The surface covered by this binder combined a stretch of helix, a neighboring strand and nearby loops, with hydrophobic side chains lying among charged ones. It belonged to a bacterial polymerase nucleotidyl transferase domain-containing protein, and the binder was a nanobody (VHH).

Target sequence: MIGKRRTSSKAPVARWYRGADIPMRLIRRFARQVAERFHPDKIVLFGSYAYGTPHADSDVDILVIMPARNQLDQAVKIELACDPPFPLDIIVRTPHNMEWQLAEGASFLTEIMTKAKVLYEKKHSGVGTQSRKRLPARRRHRPEKRTIS

Starting binder sequence: QVQLVESGGGSVQAGGSLRLSCVASGDTSSLRNLGWFRQAPGKEREGVAALRRSDGSTYYADSVKGRFTVSLDNAKNTVYLQMNSLKPEDTALYYCAASLLRNGKMLSSDRYHYWGQGTQVTVSA

Predicted structure:
């Protein structure tokens, strides 16, 4: 049967897909793996793969909404566990942080929640599926720590 | 546990050059991306240049393309920022940063786990 040639090329070293042609099936497979292992509230695809035209340098942009003690550390756990074969920009936000930033008018997150393609959503439908519309405010970002524990 | 220590900052006239160094120590094998960020007084911290360790790819802010070059010496665990054709607008505190994420937006500060204390660069008109 044809189509099996790729099995031996699943090397232990991750391969990077680059460019405009990352198949949606790989993106959905990644979302399924995240859902199965981490049980998030919601996974959305944003950026050029969701509502633009991907180009040679495009990332696959993913927002994962889930509980976490540290959003940046949780993103690392997901990336290591699921190891996608394409350039990934992953953001983790807790439901509380999403609500807070949207209430402060974060334009980036508002655009995502307005335009994004939902890849996974937990069965509870009243939380996180729709952010409240609020007036925009300055978006804020800070590095975590410059040193470790 | 990772520490990052920057050096090489200083004062220079417009048109001049500086080379920043950042030495990483501790558990450096876990680091995936290395970057330089800067913050001018009254401004938000912004990404300047970054390097992905796995394939050596480099990324630059539009404001520094063609003038700045990021590079890595793996044997010395040292990342460099060569800054040429410096402008007064480049005046800022420059930070070295490192990320545990293999992928991501290379110039976004919220993807970086470890940060140095910064080294001042001042460019006189």
């Amino acid at each position: 049967m044809i189509g099996k040639r790729r099995t031996s090329s699943k090397a232990p070293v991750a391969r990077w897909y680059r460019g405009a042609d990352i198949p949606m099936r790989l993106i959905r497979r990644f979302a399924r793996q995240v859902a199965e292992r981490f049980h998030p509230d919601k996974i959305v695809l944003f950026g050029s793969y969701a509502y633009g035209t991907p180009h040679a340098d495009s990332d696959v942009d993913i927002l994962v909404i889930m509980p976490a003690r540290n959003q940046l550390d949780q993103a690392v756990k997901i990336e290591l566990a699921c190891d996608p074969p394409f350039p990934l920009d992953i953001i983790v936000r807790t439901p509380h942080n999403m609500e807070w930033q949207l209430a402060e008018g974060a334009s980036f997150l508002t655009e995502i929640m307005t335009k994004a393609k939902v890849l996974y959503e937990k069965k509870h439908s009243g939380v996180g599926t729709q952010s409240r519309k609020r007036l925009p405010a300055r978006r804020r970002h800070r590095p975590e720590k410059r040193t470790i524990s | 546990q990772v520490q990052l220590v920057e050096s090489g900052g200083g004062s220079v006239q417009a048109g001049g050059s500086l080379r920043l160094s950042c030495v990483a120590s501790g558990d450096t094998s876990s680091l995936r991306n290395l970057g330089w960020f800067r913050q001018a007084p009254g401004k938000e911290r912004e990404g300047v240049a970054a390097l992905r360790r796995s394939d050596g790819s480099t990324y630059y802010a539009d404001s520094v393309k063609g003038r700045f070059t990021v590079s890595l010496d793996n044997a010395k665990n040292t990342v460099y920022l060569q800054m040429n054709s410096l402008k007064p607008e480049d005046t800022a505190l420059y930070y070295c940063a490192a990320s545990l994420l293999r992928n991501g937006k290379m110039l976004s500060s919220d993807r970086y786990h470890y940060w140095g204390q910064g080294t001042q660069v001042t460019v006189s008109a």

Positions were numbered sequentially along each chain, without an antibody numbering scheme. At the start, the binder's CDR3 loop made nearly all the contacts, reaching the target's helix at L72, A75, V76 and E79, its strand at L88, D89 and I91, and nearby W16, D59, D61, D83 and P84. All structures and binding effects here were computed, and would need confirming by experiment.

## Trial 1: S29D/L34I/N103W

The binder's S29 and L34, in CDR1, had no steady target contact. N103, in CDR3, lay against the target's E79 and L88 and hydrogen-bonded to E79 through both side chain and backbone. With S29D/L34I/N103W, predicted affinity rose, and the variant became the running best.

The pose shifted. W103 kept the backbone bond and nestled against the target's W16, P87 and L88, while D29 and I34 stayed out of contact. A broad aromatic ring plausibly suited that hydrophobic patch, though the three changes were never tested separately.

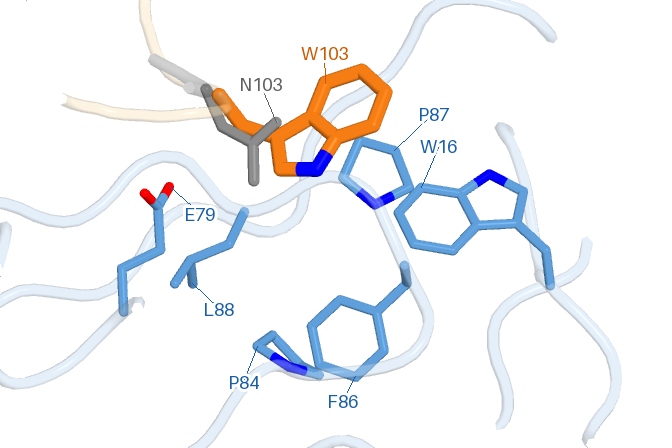
N103W is shown with the old side chain in gray, the new one in orange and target residues, including W16, E79, P87 and L88, in blue. Only one of the repeated predictions is pictured each time, with dashes for its possible hydrogen bonds; some don't hold up in repeat predictions, and the text doesn't count them.

## Trial 2: D55S

The binder's D55, in CDR2, had no lasting contact with the target. The predicted effect of D55S on affinity was detrimental, and aspartate stayed. S55 made no steady contact either, so the contacts did not explain the loss.

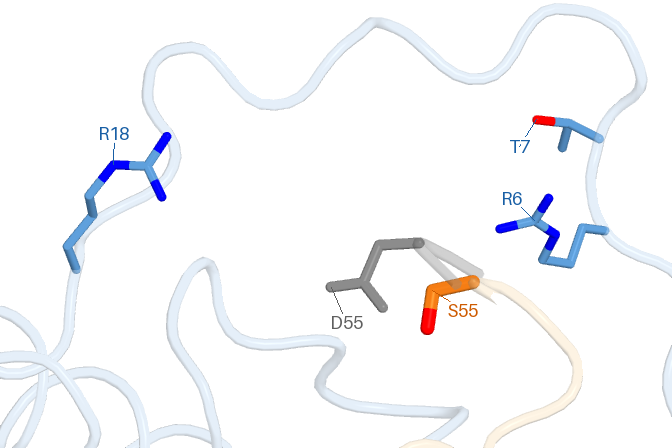
D55S is shown with target residues R6, T7 and R18.

## Trial 3: G56Q/L101Q/D110G

The binder's G56, in CDR2, was out of contact. In CDR3, L101 rested on the target's A75, V76 and E79, and D110 formed a salt bridge with the target's R93. Judged against the running best, the effect of G56Q/L101Q/D110G was a large reduction in predicted binding.

No reliable binding pose emerged. A polar glutamine may have suited the hydrophobic helix face poorly, but the other changes could have contributed.

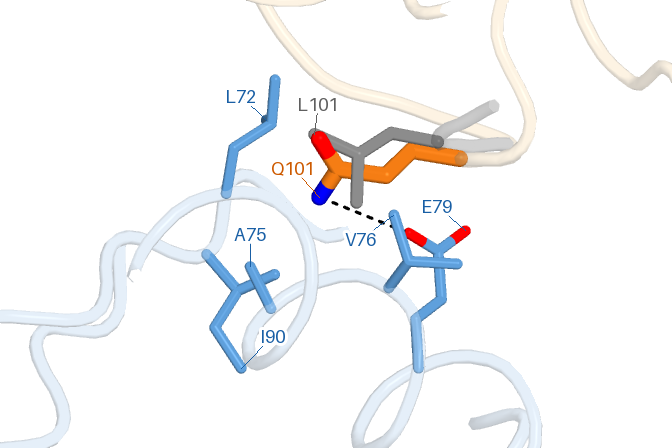
L101Q is shown with target residues L72, A75, V76, E79 and I90.

## Trial 4: H113N

The binder's H113, near the end of CDR3, leaned on the target's L72 and V76. As a result of H113N, predicted affinity was gained, and the change was carried forward.

N113 gave up V76, kept L72 and added a hydrogen bond to the target's D73. The binder's L101 now reached L72 as well. The smaller amide probably paired well with the acid while letting the loop settle against the helix.

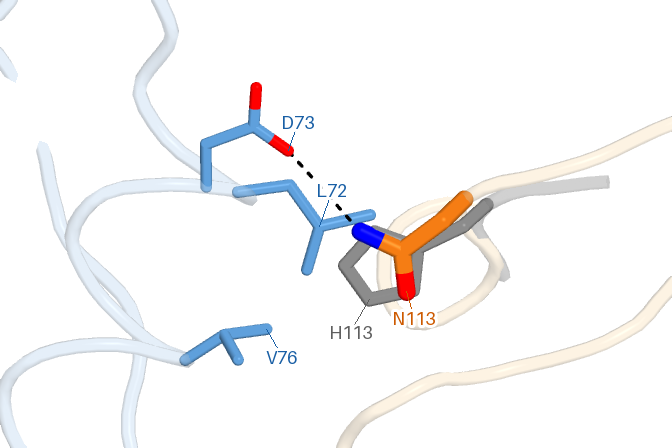
H113N is shown with target residues L72, D73 and V76.

## Trial 5: R102N/D110Q/R111N

Three charged CDR3 residues each held a salt bridge to the target: R102 to D83, D110 to R93 and R111 to D89. R102 also bonded to E79 through its backbone, and R111 lay along I91. The R102N/D110Q/R111N variant, built from the running best, was predicted to be much the weaker binder.

It could not be placed reliably on the target. Neutral amides cannot form salt bridges, but this trial could not show which loss mattered.

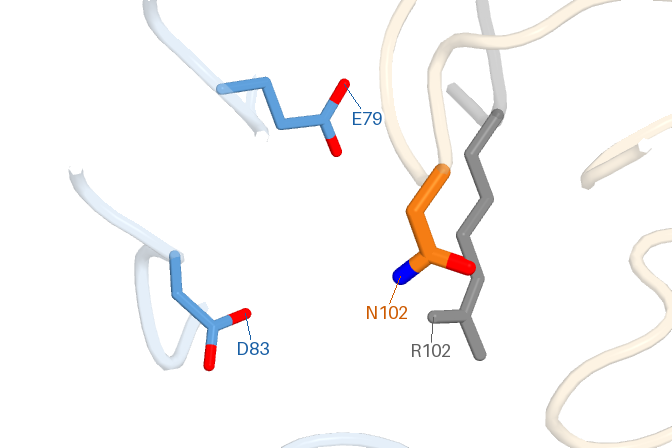
R102N is shown with target residues E79 and D83.

## Trial 6: L100I/L101F/G104A

The binder's L100 touched the target's V76, and L101 covered L72, A75, V76 and E79. G104 made a backbone-to-backbone hydrogen bond with the target's L88. When the binder was modified through L100I/L101F/G104A, its predicted affinity fell steeply.

No convincing pose remained. Each new side chain was nonpolar, so shape was the likelier problem: an earlier branch point, a bulky ring or a methyl group added to glycine could each have disturbed a close fit.

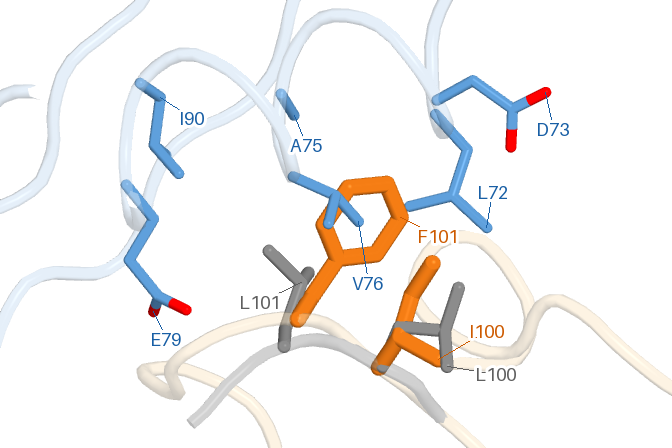
L101F and L100I are shown near target residues L72, A75, V76 and E79, with the variant laid onto the earlier design's pose.

## Trial 7: D110I

The binder's D110 was paired with the target's R93. The computed effect of D110I on affinity was strongly detrimental.

I110 only grazed the target's L72, and the pose shifted. The binder's K105 no longer rested on the target's D89, nor R111 on I91. The damage thus spread beyond the salt bridge, perhaps because a branched hydrophobic side chain unsettled this part of the loop.

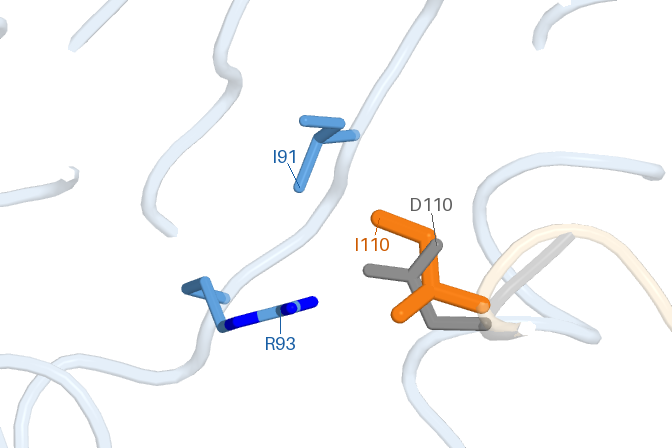
D110I is shown with target residues I91 and R93.

## Trial 8: K105R

The binder's K105, in CDR3, formed salt bridges with the target's D59 and D61 and rested on D89. Against the running best, the predicted effect of K105R was about neutral, and lysine was retained.

R105 bridged to D89 instead, and the binder's R111 gained a hydrogen bond to the backbone of the target's I90. This acidic cluster seemed to accept either positive side chain, with new contacts offsetting lost ones.

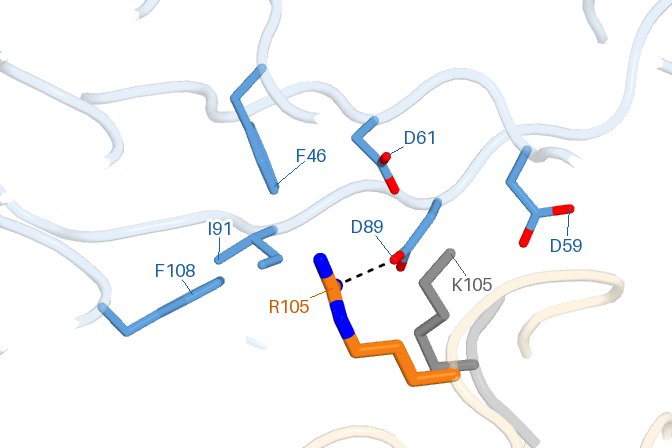
K105R is shown with target residues including D59, D61 and D89.

## Trial 9: S108I

The binder's S108 lay within CDR3 but had no steady target contact. As a result of S108I, affinity was predicted to increase, and this variant became the running best.

I108 did not engage the target either, leaving the gain unexplained by contacts. Isoleucine might have steadied the loop's own fold, but that was conjecture.

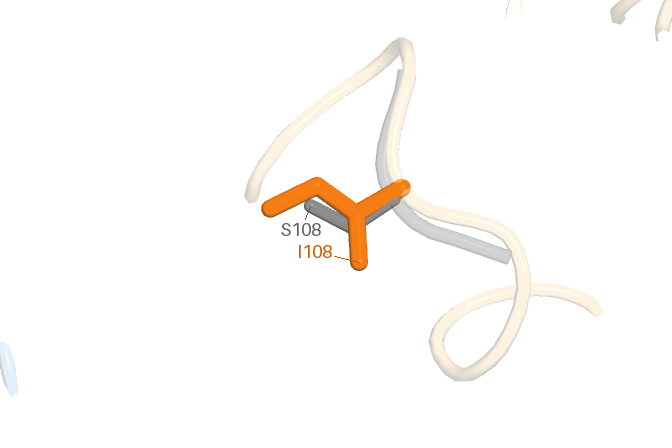
S108I is shown, with no target residue close enough to be drawn.

## Trial 10: G104Q/D110G/R111A

The binder's G104 bonded to the backbone of the target's L88, D110 paired with R93, and R111 engaged D89 and I91. Made from the running best, G104Q/D110G/R111A was expected to bind far more weakly.

No dependable pose was found. All three residues had faced the target's strands, and adding bulk at one while removing two charged side chains may have undone that side of the interface. Their separate effects were unresolved.

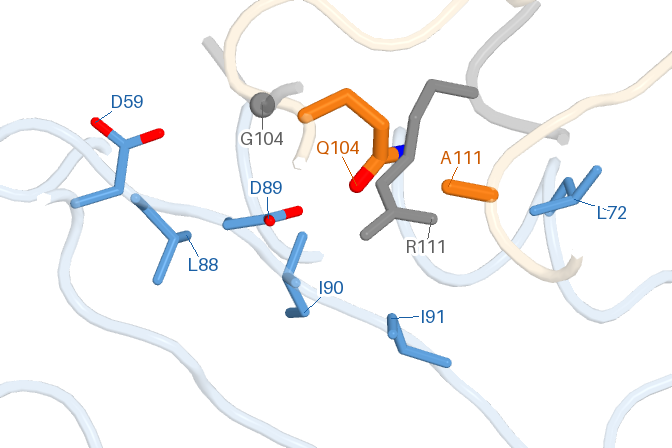
G104Q and R111A are shown with target residues including L88, D89, I90 and I91.

## Trial 11: L100I

The binder's L100 sat against the target's V76. With L100I alone, modelled affinity dropped sharply.

The variant had no trustworthy pose. Isoleucine matches leucine in size but branches next to the backbone, which probably spoiled the fit or the loop's shape. This change could by itself have accounted for the outcome of trial 6.

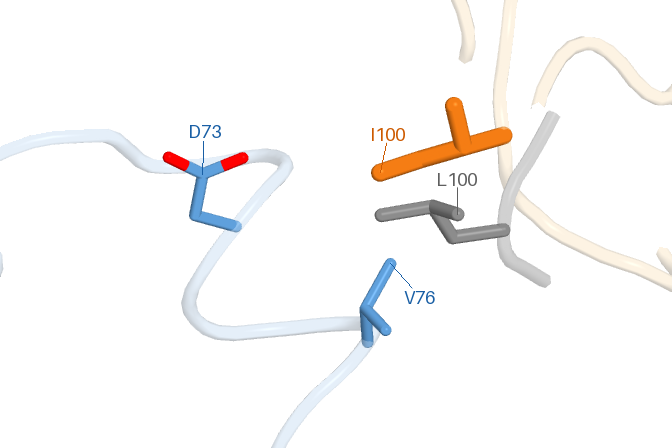
L100I is shown with target residues D73 and V76.

## Trial 12: L100E/L101F/R102A

The binder's L100 and L101 covered the target's helix around V76. In the current running best, R102 contributed only its backbone hydrogen bond to the target's E79. The predicted effect of L100E/L101F/R102A on affinity was severely detrimental.

The complex could not be modelled with confidence. A charge beside hydrophobic V76 and a ring in place of leucine were both plausible causes, and alanine's part was unknown.

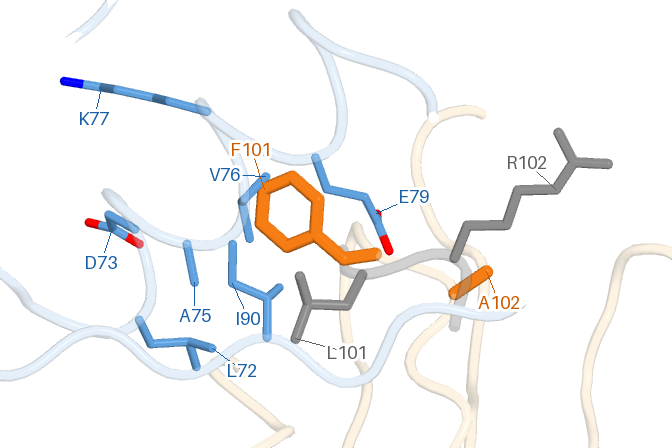
L101F and R102A are shown near target residues L72, A75, V76 and E79, with the variant laid onto the earlier design's pose.

## Trial 13: L100A

The binder's L100 had the target's V76 as its partner. Judged against the running best, L100A brought a large reduction in computed binding.

A100 still touched V76, so merely keeping the contact was insufficient. Together with L100I, this suggested that the position needed both leucine's bulk and its particular shape.

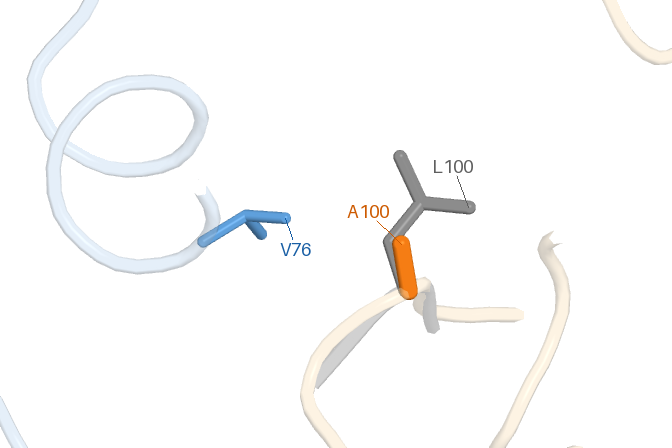
L100A is shown with target residue V76.

## Trial 14: D110Q

The binder's D110 still held its salt bridge to the target's R93. As a result of D110Q, predicted affinity was essentially neither gained nor lost, and aspartate stayed.

Q110 lost the bridge and just brushed the target's L72. The charge pair therefore appeared dispensable, and the drop with D110I more likely reflected isoleucine's shape or hydrophobicity. This also cast suspicion on the arginine changes in trial 5.

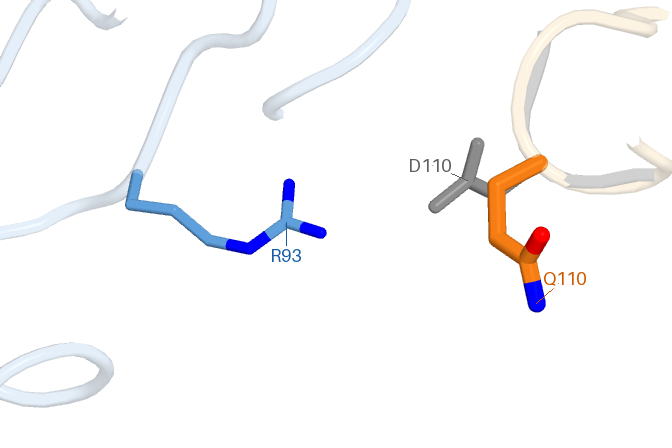
D110Q is shown with target residue R93.

## Trial 15: Y112M

The binder's Y112, in CDR3, made only glancing contact with the target's L72. The Y112M variant, built from the running best, was the weaker binder in the prediction.

M112 touched L72 just as lightly, and the binder's K105 even gained a salt bridge with the target's D89. The contacts did not account for the decline, though the tyrosine ring may have supported the loop.

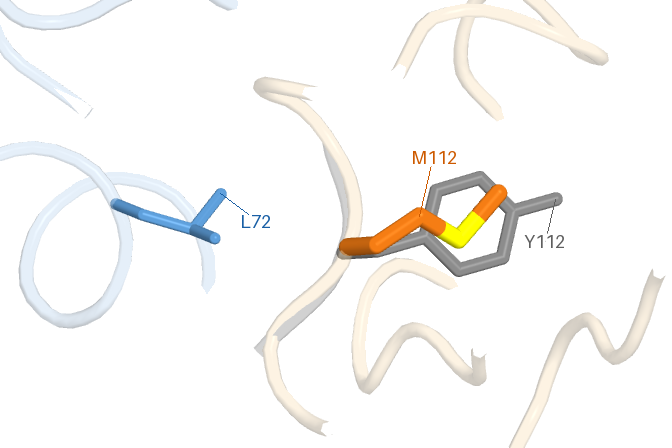
Y112M is shown with target residue L72.

## Trial 16: L101I

The binder's L101 spanned the target's L72, A75, V76 and E79. Once the binder carried L101I, its predicted affinity fell heavily.

No credible pose was obtained. As at the neighboring position, moving the branch point was enough, suggesting that hydrophobicity had to come with the appropriate shape.

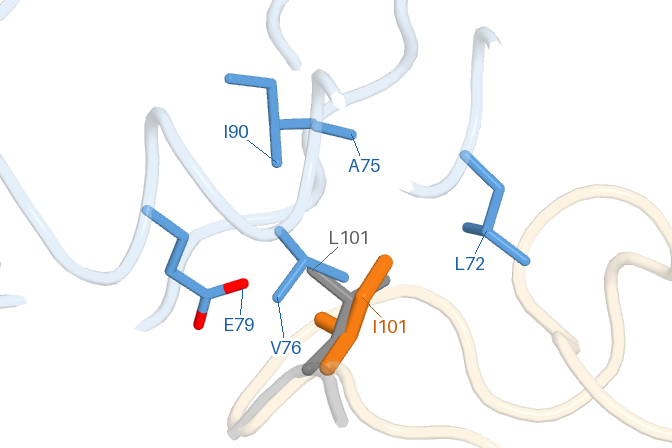
L101I is shown with target residues L72, A75, V76, E79 and I90.

## Trial 17: L101P/R102K/Y112D

The binder's L101 lay on the target's helix, R102 bonded to E79 through its backbone, and Y112 skimmed L72. The expected effect of L101P/R102K/Y112D on affinity was highly detrimental.

The variant had no reliable pose. Proline restricts the backbone and lacks leucine's reach, making it a likely contributor, although none of these changes was tested alone.

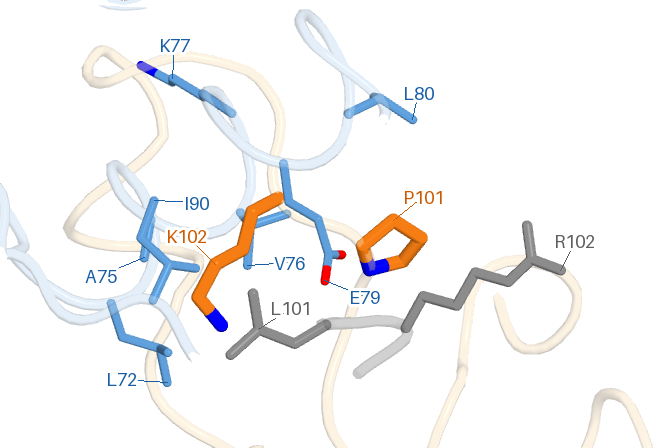
L101P and R102K are shown near target residues L72, A75, V76 and E79, with the variant laid onto the earlier design's pose.

## What the predictions favored

The best design overall came from trial 9 and carried S29D/L34I/N103W/S108I/H113N. It was predicted to bind far better than the starting nanobody, with a confidently modelled interface.

Final binder sequence: QVQLVESGGGSVQAGGSLRLSCVASGDTDSLRNIGWFRQAPGKEREGVAALRRSDGSTYYADSVKGRFTVSLDNAKNTVYLQMNSLKPEDTALYYCAASLLRWGKMLISDRYNYWGQGTQVTVSA

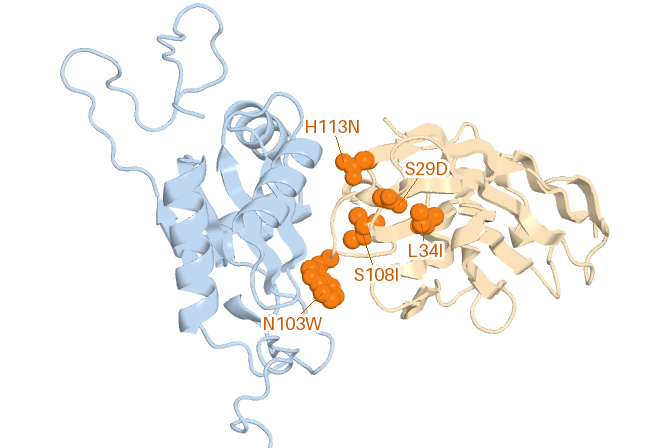
The final complex is shown with the target in pale blue, the binder in pale orange and side chains differing from the start as orange spheres.

CDR3 carried the interface. Against the target's helix, the predictions favored leucine at binder positions 100 and 101, and a small polar asparagine at 113 to reach the target's D73. Tryptophan at 103 covered the target's W16, P87 and L88, though its benefit was never isolated. The backbones of binder residues 102 to 104 bonded to the target's E79 and L88, and G104 was replaced only in combinations that fared badly.

Facing the target's D59, D61 and D89, the predictions accepted lysine or arginine at binder position 105, alongside R111, which was never changed alone. Position 110 tolerated polar aspartate or glutamine. With little or no direct contact, the binder's D55, I108 and Y112 were still preferred to the alternatives tried.

The predictions argued most strongly against isoleucine at binder positions 100, 101 or 110, and against shrinking L100 to alanine. Every variant that altered either of the two leucines was predicted to bind far worse.